# Substitutions in a minibinder against SdpR

The target is the transcriptional repressor SdpR from Bacillus subtilis.

Target sequence: MNNVFKAISDPTRRKILDLLKGGDMTAGDIAEHFNISKPSISHHLNILKQAEVISDHRKGQFIYYSLNTTVLQDSINWMLNFINKGDNDL

Starting binder sequence: SPHVSIITYIAVLGAYAEAKQNGLRSEGDQKRFVRTTLRDIFKDDDDDQELRNALEVADELVAAAQ

Folding the sequences together gives this model.
Amino acid sequence: MNNVFKAISDPTRRKILDLLKGGDMTAGDIAEHFNISKPSISHHLNILKQAEVISDHRKGQFIYYSLNTTVLQDSINWMLNFINKGDNDL
Amino acid sequence: SPHVSIITYIAVLGAYAEAKQNGLRSEGDQKRFVRTTLRDIFKDDDDDQELRNALEVADELVAAAQ
């Protein structure tokens, strides 16, 4: 849970997720939309992958990144349950 | 409630959960913490609409939790 919140707290990472709503992309495809270095994009992708907000798969010689919407929905449900554990009336 | 993306909703809920973890109990303290956190998260966005929607949802969440 904490990983997902921290993963999406950065504007670059939120823009990456918006791009992935349109389909799977390589790190190179993603990097073309930003004015930062490829290593910086790779760092952001690693953070998103560690939080499981994205996943990767190899297609040929490239790695494609995909949005993991199930994890995003599960994070909402977990946070709602965490918030409600201190109160019985939510 | 304003229409917000799932990612914005996660930011709001996460900020509120942090307020509770920090021991903030009053509506005023929780509201101030959550709003400050959201402003920091969205501070560099070119369009303020997502922040405005987040703040509105956050105020409703904090109020309803009382």
């Amino acid at each position: 849970m904490n990983n997902v919140f921290k993963a999406i707290s950065d504007p670059t990472r939120r823009k990456i997720l918006d791009l992935l709503k349109g389909g799977d992309m390589t790190a190179g495809d993603i990097a073309e939309h930003f004015n930062i270095s490829k290593p910086s994009i790779s760092h952001h992708l690693n953070i998103l992958k560690q939080a499981e907000v994205i996943s990767d798969h190899r297609k040929g010689q490239f790695i494609y990144y995909s949005l993991n919407t199930t994890v995003l929905q599960d994070s909402i449900n977990w946070m709602l349950n965490f918030i409600n554990k201190g109160d019985n009336d939510l | 409630s304003p229409h917000v993306s799932i990612i914005t909703y996660i930011a709001v809920l996460g900020a509120y959960a942090e307020a509770k973890q920090n021991g903030l109990r009053s509506e005023g303290d929780q509201k101030r913490f959550v709003r400050t956190t959201l402003r920091d998260i969205f501070k560099d966005d070119d369009d303020d609409q997502e922040l405005r929607n987040a703040l509105e949802v956050a105020d409703e969440l904090v109020a309803a939790a009382q």

All structures and binding outcomes here are computed predictions, not experimental measurements.

## 1. Ile6→Met

Ile6, in the binder's first helix, rests against target Leu72 and Ile76. With methionine there, the mutant is expected to be a stronger binder, and it becomes the parent sequence. Met6 keeps those partners and adds target Gln73, while binder Ile7 picks up Leu72. The longer, unbranched side chain probably follows the target helix more easily.

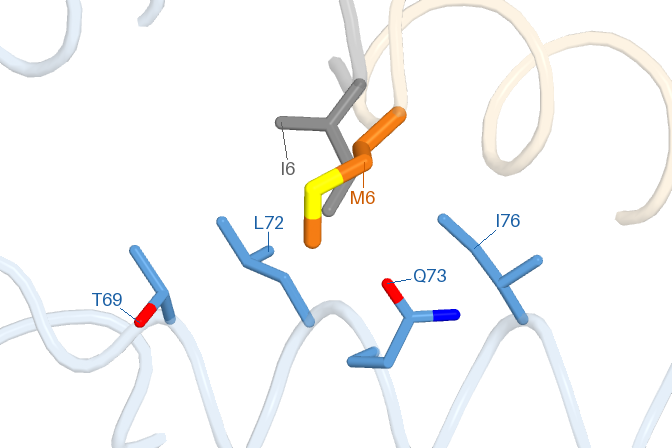
Ile6→Met, with the old side chain gray, the new one orange, and target Thr69, Leu72, Gln73 and Ile76 blue. These views use one predicted model apiece and draw its polar contacts as dashes; a bond that most other predictions lack is treated as absent in the text.

## 2. Leu13→Met + Leu61→Trp

Binder Leu13 contacts target Met79, and Leu61, in the binder's third helix, grazes target Ile83. The double mutant scores far below the parent sequence. No reliable complex emerges, so there are no new contacts to read. Tryptophan may crowd the binder's helices, but neither substitution can be blamed separately.

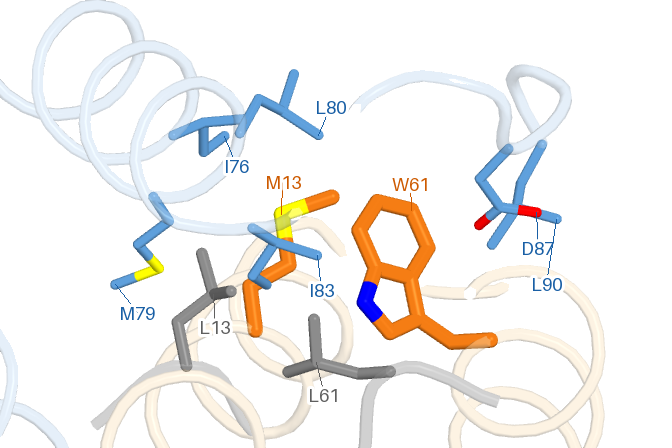
Leu13→Met + Leu61→Trp near target Ile76, Met79, Leu80 and Ile83.

## 3. Ile10→Val

Ile10 of the binder's first helix sits among target Val4, Ile8, Leu72 and Ile76. Trimming it to valine is predicted to be damaging. Val10 holds Ile8 and Ile76 but loses Val4 and Leu72, suggesting that it is too short to fill this hydrophobic site. New contacts at the binder's C-terminus do not compensate.

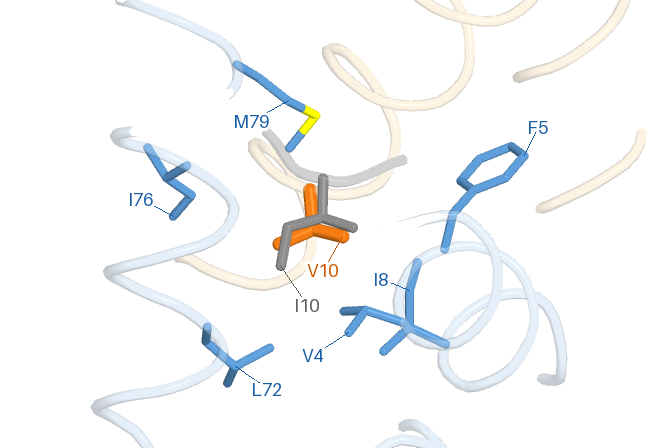
Ile10→Val among target Val4, Ile8, Leu72 and Ile76.

## 4. Ile10→Trp

The same isoleucine, bridging the target helices that carry Ile8 and Ile76, now becomes tryptophan. This mutant is expected to be a much weaker binder. It cannot be placed on the target with any certainty. Taken with valine, this suggests a site fitted to isoleucine, where an indole ring is too bulky.

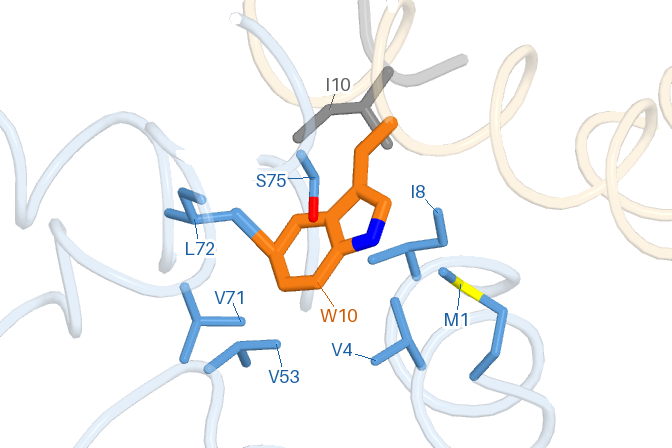
Ile10→Trp with target Val4, Ile8, Val53, Val71 and Leu72.

## 5. Ile7→Trp

In the binder's first helix, Ile7 lies against target Ile8, Arg14, Leu17 and Leu72. The tryptophan mutant scores below the parent sequence. Trp7 keeps these neighbors and hydrogen-bonds to target Asp18, but the binder shifts. Its Met6 trades target Leu72 and Ile76 for Lys21, and its Tyr9 leaves Ile76. That displacement seems to outweigh the gains, which include binder Ala17 meeting target Trp78 and Met79.

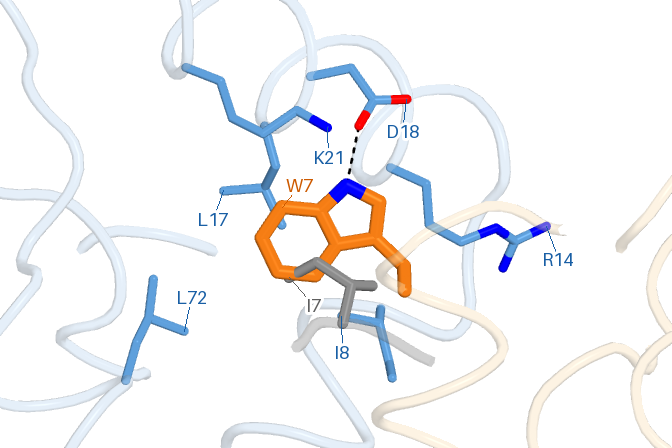
Ile7→Trp beside target Ile8, Arg14, Leu17, Asp18 and Leu72.

## 6. Ala15→Phe

Ala15, also in the binder's first helix, only brushes target Phe5. Phenylalanine here is predicted to be severely damaging. The model finds no dependable binding arrangement, perhaps because there is room at this position for little more than a methyl group.

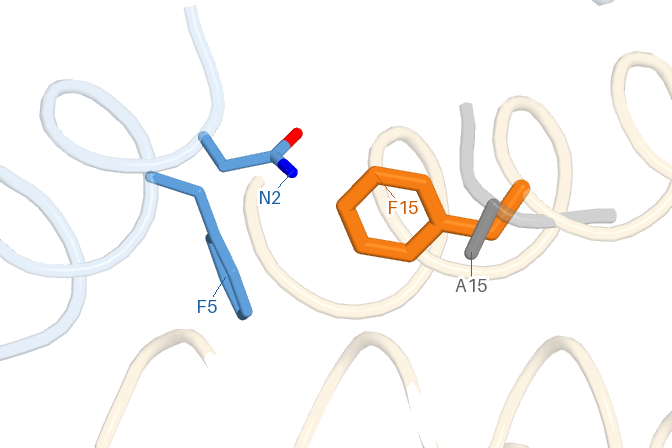
Ala15→Phe near target Asn2 and Phe5, with the old binder laid onto the new pose.

## 7. Ser1→Arg + Thr37→Val

The binder's N-terminal Ser1 has no lasting contact with the target, and Thr37, in its second helix, skims target Phe5. Changing both is expected to give a weaker binder. Arg1 stays free and Val37 remains marginal, while binder Lys20 gains target Gly86. These contacts do not explain the decline.

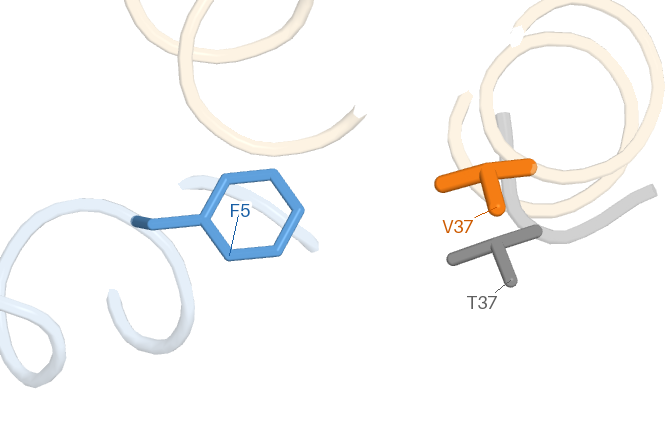
Thr37→Val beside target Phe5.

## 8. Ser1→Glu

Here binder Ser1, which lacks a steady target partner, changes alone. The mutant scores below the parent sequence. Glu1 finds no partner either, and binder Met6 and Ile7 lose target Leu72, although contacts appear elsewhere with target Met1, Phe5 and Pro11. Any effect is presumably indirect, perhaps through serine capping the first helix.

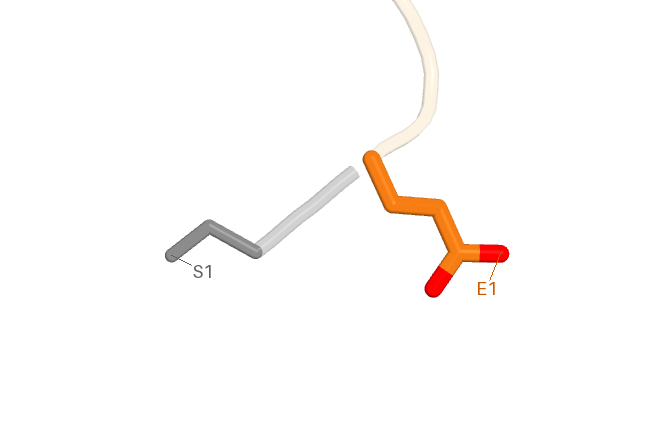
Ser1→Glu, with the old binder laid onto the new pose and no target residue near enough to draw.

## 9. Tyr16→Ile

Tyr16, further along the binder's first helix, leans on target Ile83. Isoleucine is predicted to be advantageous, and it joins Met6 in the parent sequence. Ile16 retains Ile83, which binder Lys20 now touches too. A compact aliphatic side chain probably fits this nonpolar spot better than a long phenolic one.

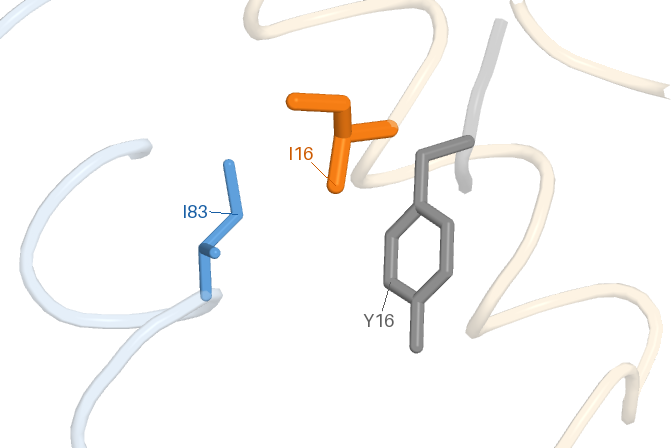
Tyr16→Ile against target Ile83.

## 10. Ala17→Arg + Gln21→Gly

Ala17 and Gln21, a turn apart on the binder's first helix, both contact target Phe82. The pair of substitutions is predicted to be damaging. Arg17 lies along target Trp78 and Phe82 and hydrogen-bonds to Asn2, but Gly21 has no stable partner, and binder Lys20 loses target Ile83. Either a charge among aromatic rings or a helix-loosening glycine could be responsible.

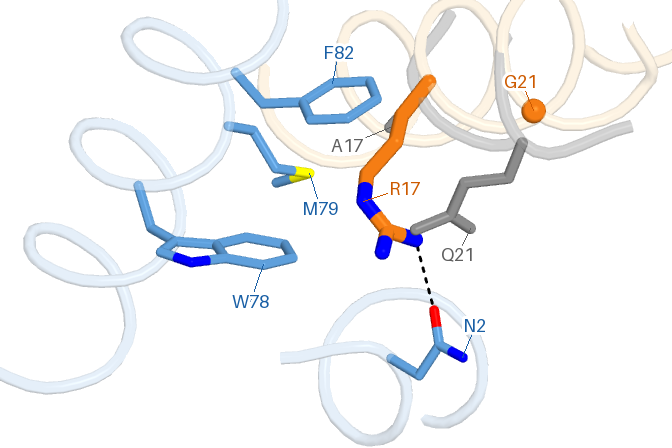
Ala17→Arg + Gln21→Gly with target Asn2, Trp78, Met79 and Phe82.

## 11. Lys20→Leu + Gln21→Thr

Binder Lys20 touches target Ile83, and its neighbor Gln21 touches target Phe82. This mutant scores about level with the parent sequence, which is kept. Leu20 covers both Phe82 and Ile83, whereas Thr21 hardly reaches Phe82. A gain and a loss may cancel, or both may matter little.

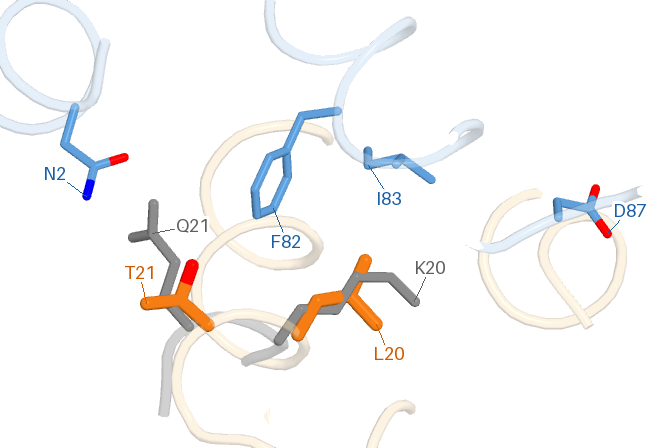
Lys20→Leu + Gln21→Thr near target Asn2, Phe82, Ile83 and Asp87.

## 12. Gln21→Ser

Binder Gln21, resting on target Phe82, is now shortened by itself. Serine is predicted to be tolerated, with no advantage, and is not carried forward. Ser21 makes only glancing contact with Phe82, which suggests that the glutamine's packing contributes little.

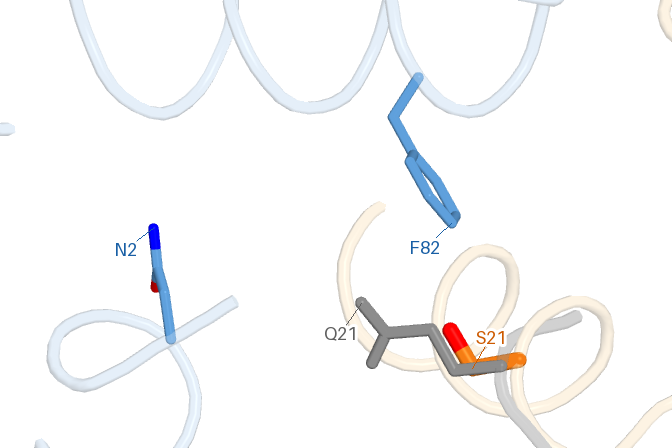
Gln21→Ser near target Asn2 and Phe82.

## 13. Lys20→Leu + Leu55→Ile

Binder Lys20 meets target Ile83, while Leu55, in the binder's third helix, has no regular target contact. The mutant is expected to bind about as well as the parent sequence, which stays unchanged. Leu20 again adds target Phe82, Ile55 remains off the interface, and binder Arg25 forms a salt bridge with target Asp87. Extra hydrophobic contact at position 20 seems to buy little.

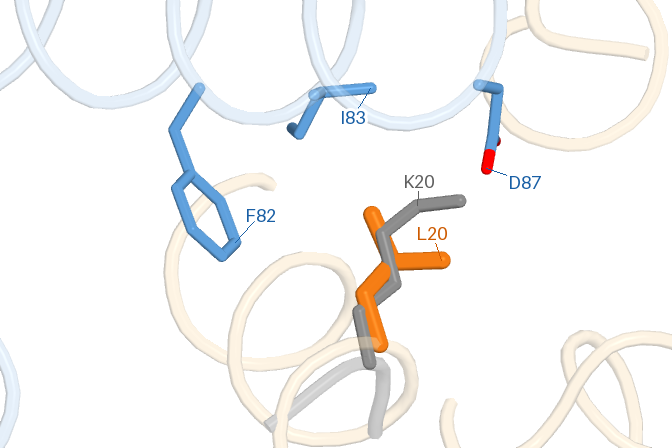
Lys20→Leu beside target Phe82, Ile83 and Asp87.

## 14. Ala15→Val + Asp45→Glu

Binder Ala15 just reaches target Phe5, and Asp45, in a binder loop, forms a salt bridge with target Arg14. Together the substitutions score far below the parent sequence. Val15 presses on Phe5 and Glu45 keeps the bridge, but binder Ile7 loses target Leu72 and binder Ile10 loses target Met79. Given the phenylalanine result, crowding at position 15 is the likelier cause, though valine is not tested alone.

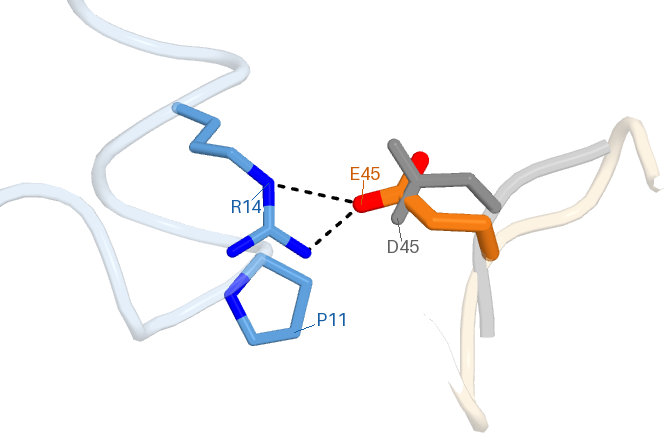
Asp45→Glu with target Pro11 and Arg14.

## 15. Asp45→Ile + Ala65→Ile

Binder Asp45 pairs with target Arg14, and Ala65, late in the binder's third helix, contacts target Ile83. Isoleucine at both positions is predicted to be tolerated, without displacing the parent sequence. Ile45 gives up the salt bridge, while Ile65 stays on Ile83. The bridge looks dispensable, unless the larger residue at 65 offsets its loss.

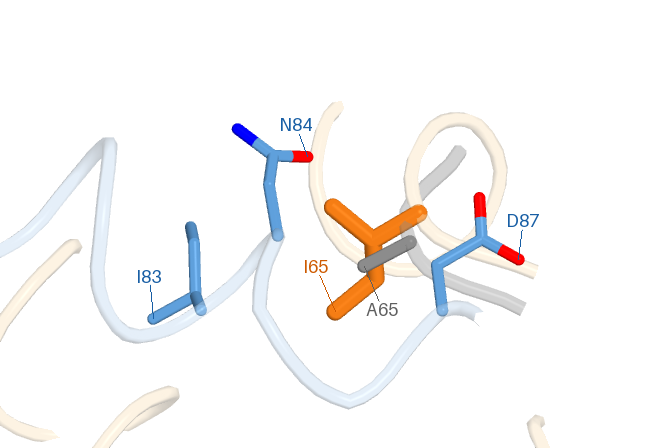
Ala65→Ile near target Ile83, Asn84 and Asp87.

## 16. Tyr9→Leu + Ala17→Val

On the binder's first helix, Tyr9 lies against target Ile76 and Ala17 against target Phe82. The mutant scores above the parent sequence, and both substitutions are kept. Leu9 preserves the Ile76 contact, and Val17 spans target Met79, Phe82 and Ile83. Fuller packing by valine is a plausible reason, but its contribution cannot be separated from leucine's.

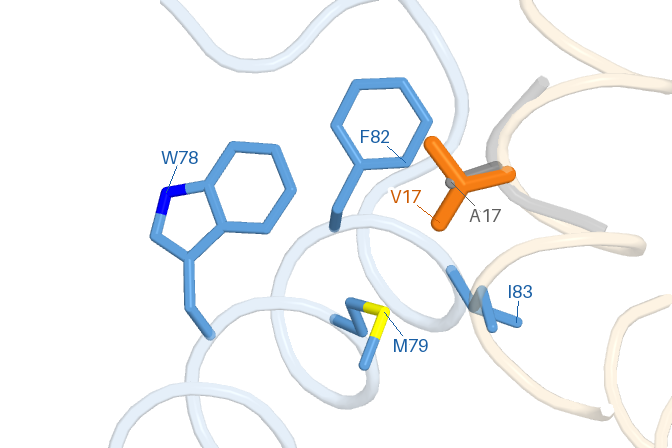
Ala17→Val among target Trp78, Met79, Phe82 and Ile83.

## What SdpR wants from a binder

The best design overall carries Ile6→Met + Tyr9→Leu + Tyr16→Ile + Ala17→Val and is expected to be a much stronger binder than the starting sequence, with a confidently predicted interface.

Final binder sequence: SPHVSMITLIAVLGAIVEAKQNGLRSEGDQKRFVRTTLRDIFKDDDDDQELRNALEVADELVAAAQ

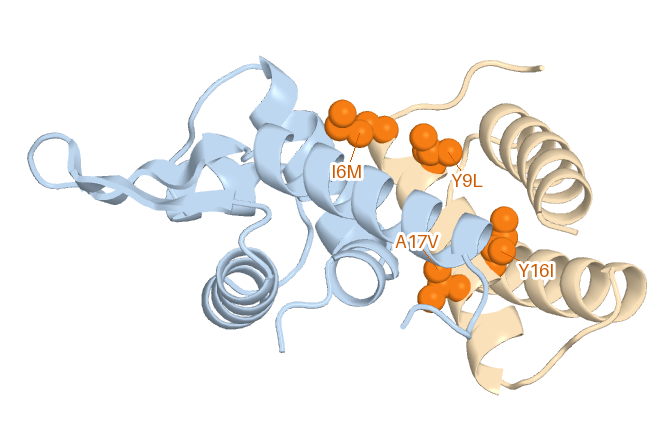
The whole final complex, with the target pale blue, the binder pale orange and side chains that differ from the start as orange spheres.

The predictions favor a first helix with a stripe of medium-sized, nonaromatic hydrophobic side chains. At one end, flexible Met6 follows target Leu72, Gln73 and Ile76, and binder Ile7 meets target Ile8, Arg14, Leu17 and Leu72. In the middle, binder Ile10 fits among target Val4, Ile8, Leu72, Ile76 and Met79, while the binder's Leu9 and Leu13 also cover Ile76. Further along, binder Ile16 and Val17 together engage the target's Met79, Phe82 and Ile83 patch.

The binder's second helix adds Ile41, against target Phe5 and Ser9 with a backbone hydrogen bond to Arg14, and Phe42, against Arg14. Neither is varied here. Binder positions 20, 21 and 45 appear more forgiving, although much of that evidence comes from paired substitutions.

The predictions argue against tryptophan at binder positions 7 and 10, against shortening Ile10 or enlarging Ala15, and for leaving Ser1 alone. They also disfavor Met13 with Trp61, and Arg17 with Gly21. A new hydrogen bond or salt bridge is no guarantee of a predicted gain, and close hydrophobic fit appears to matter more.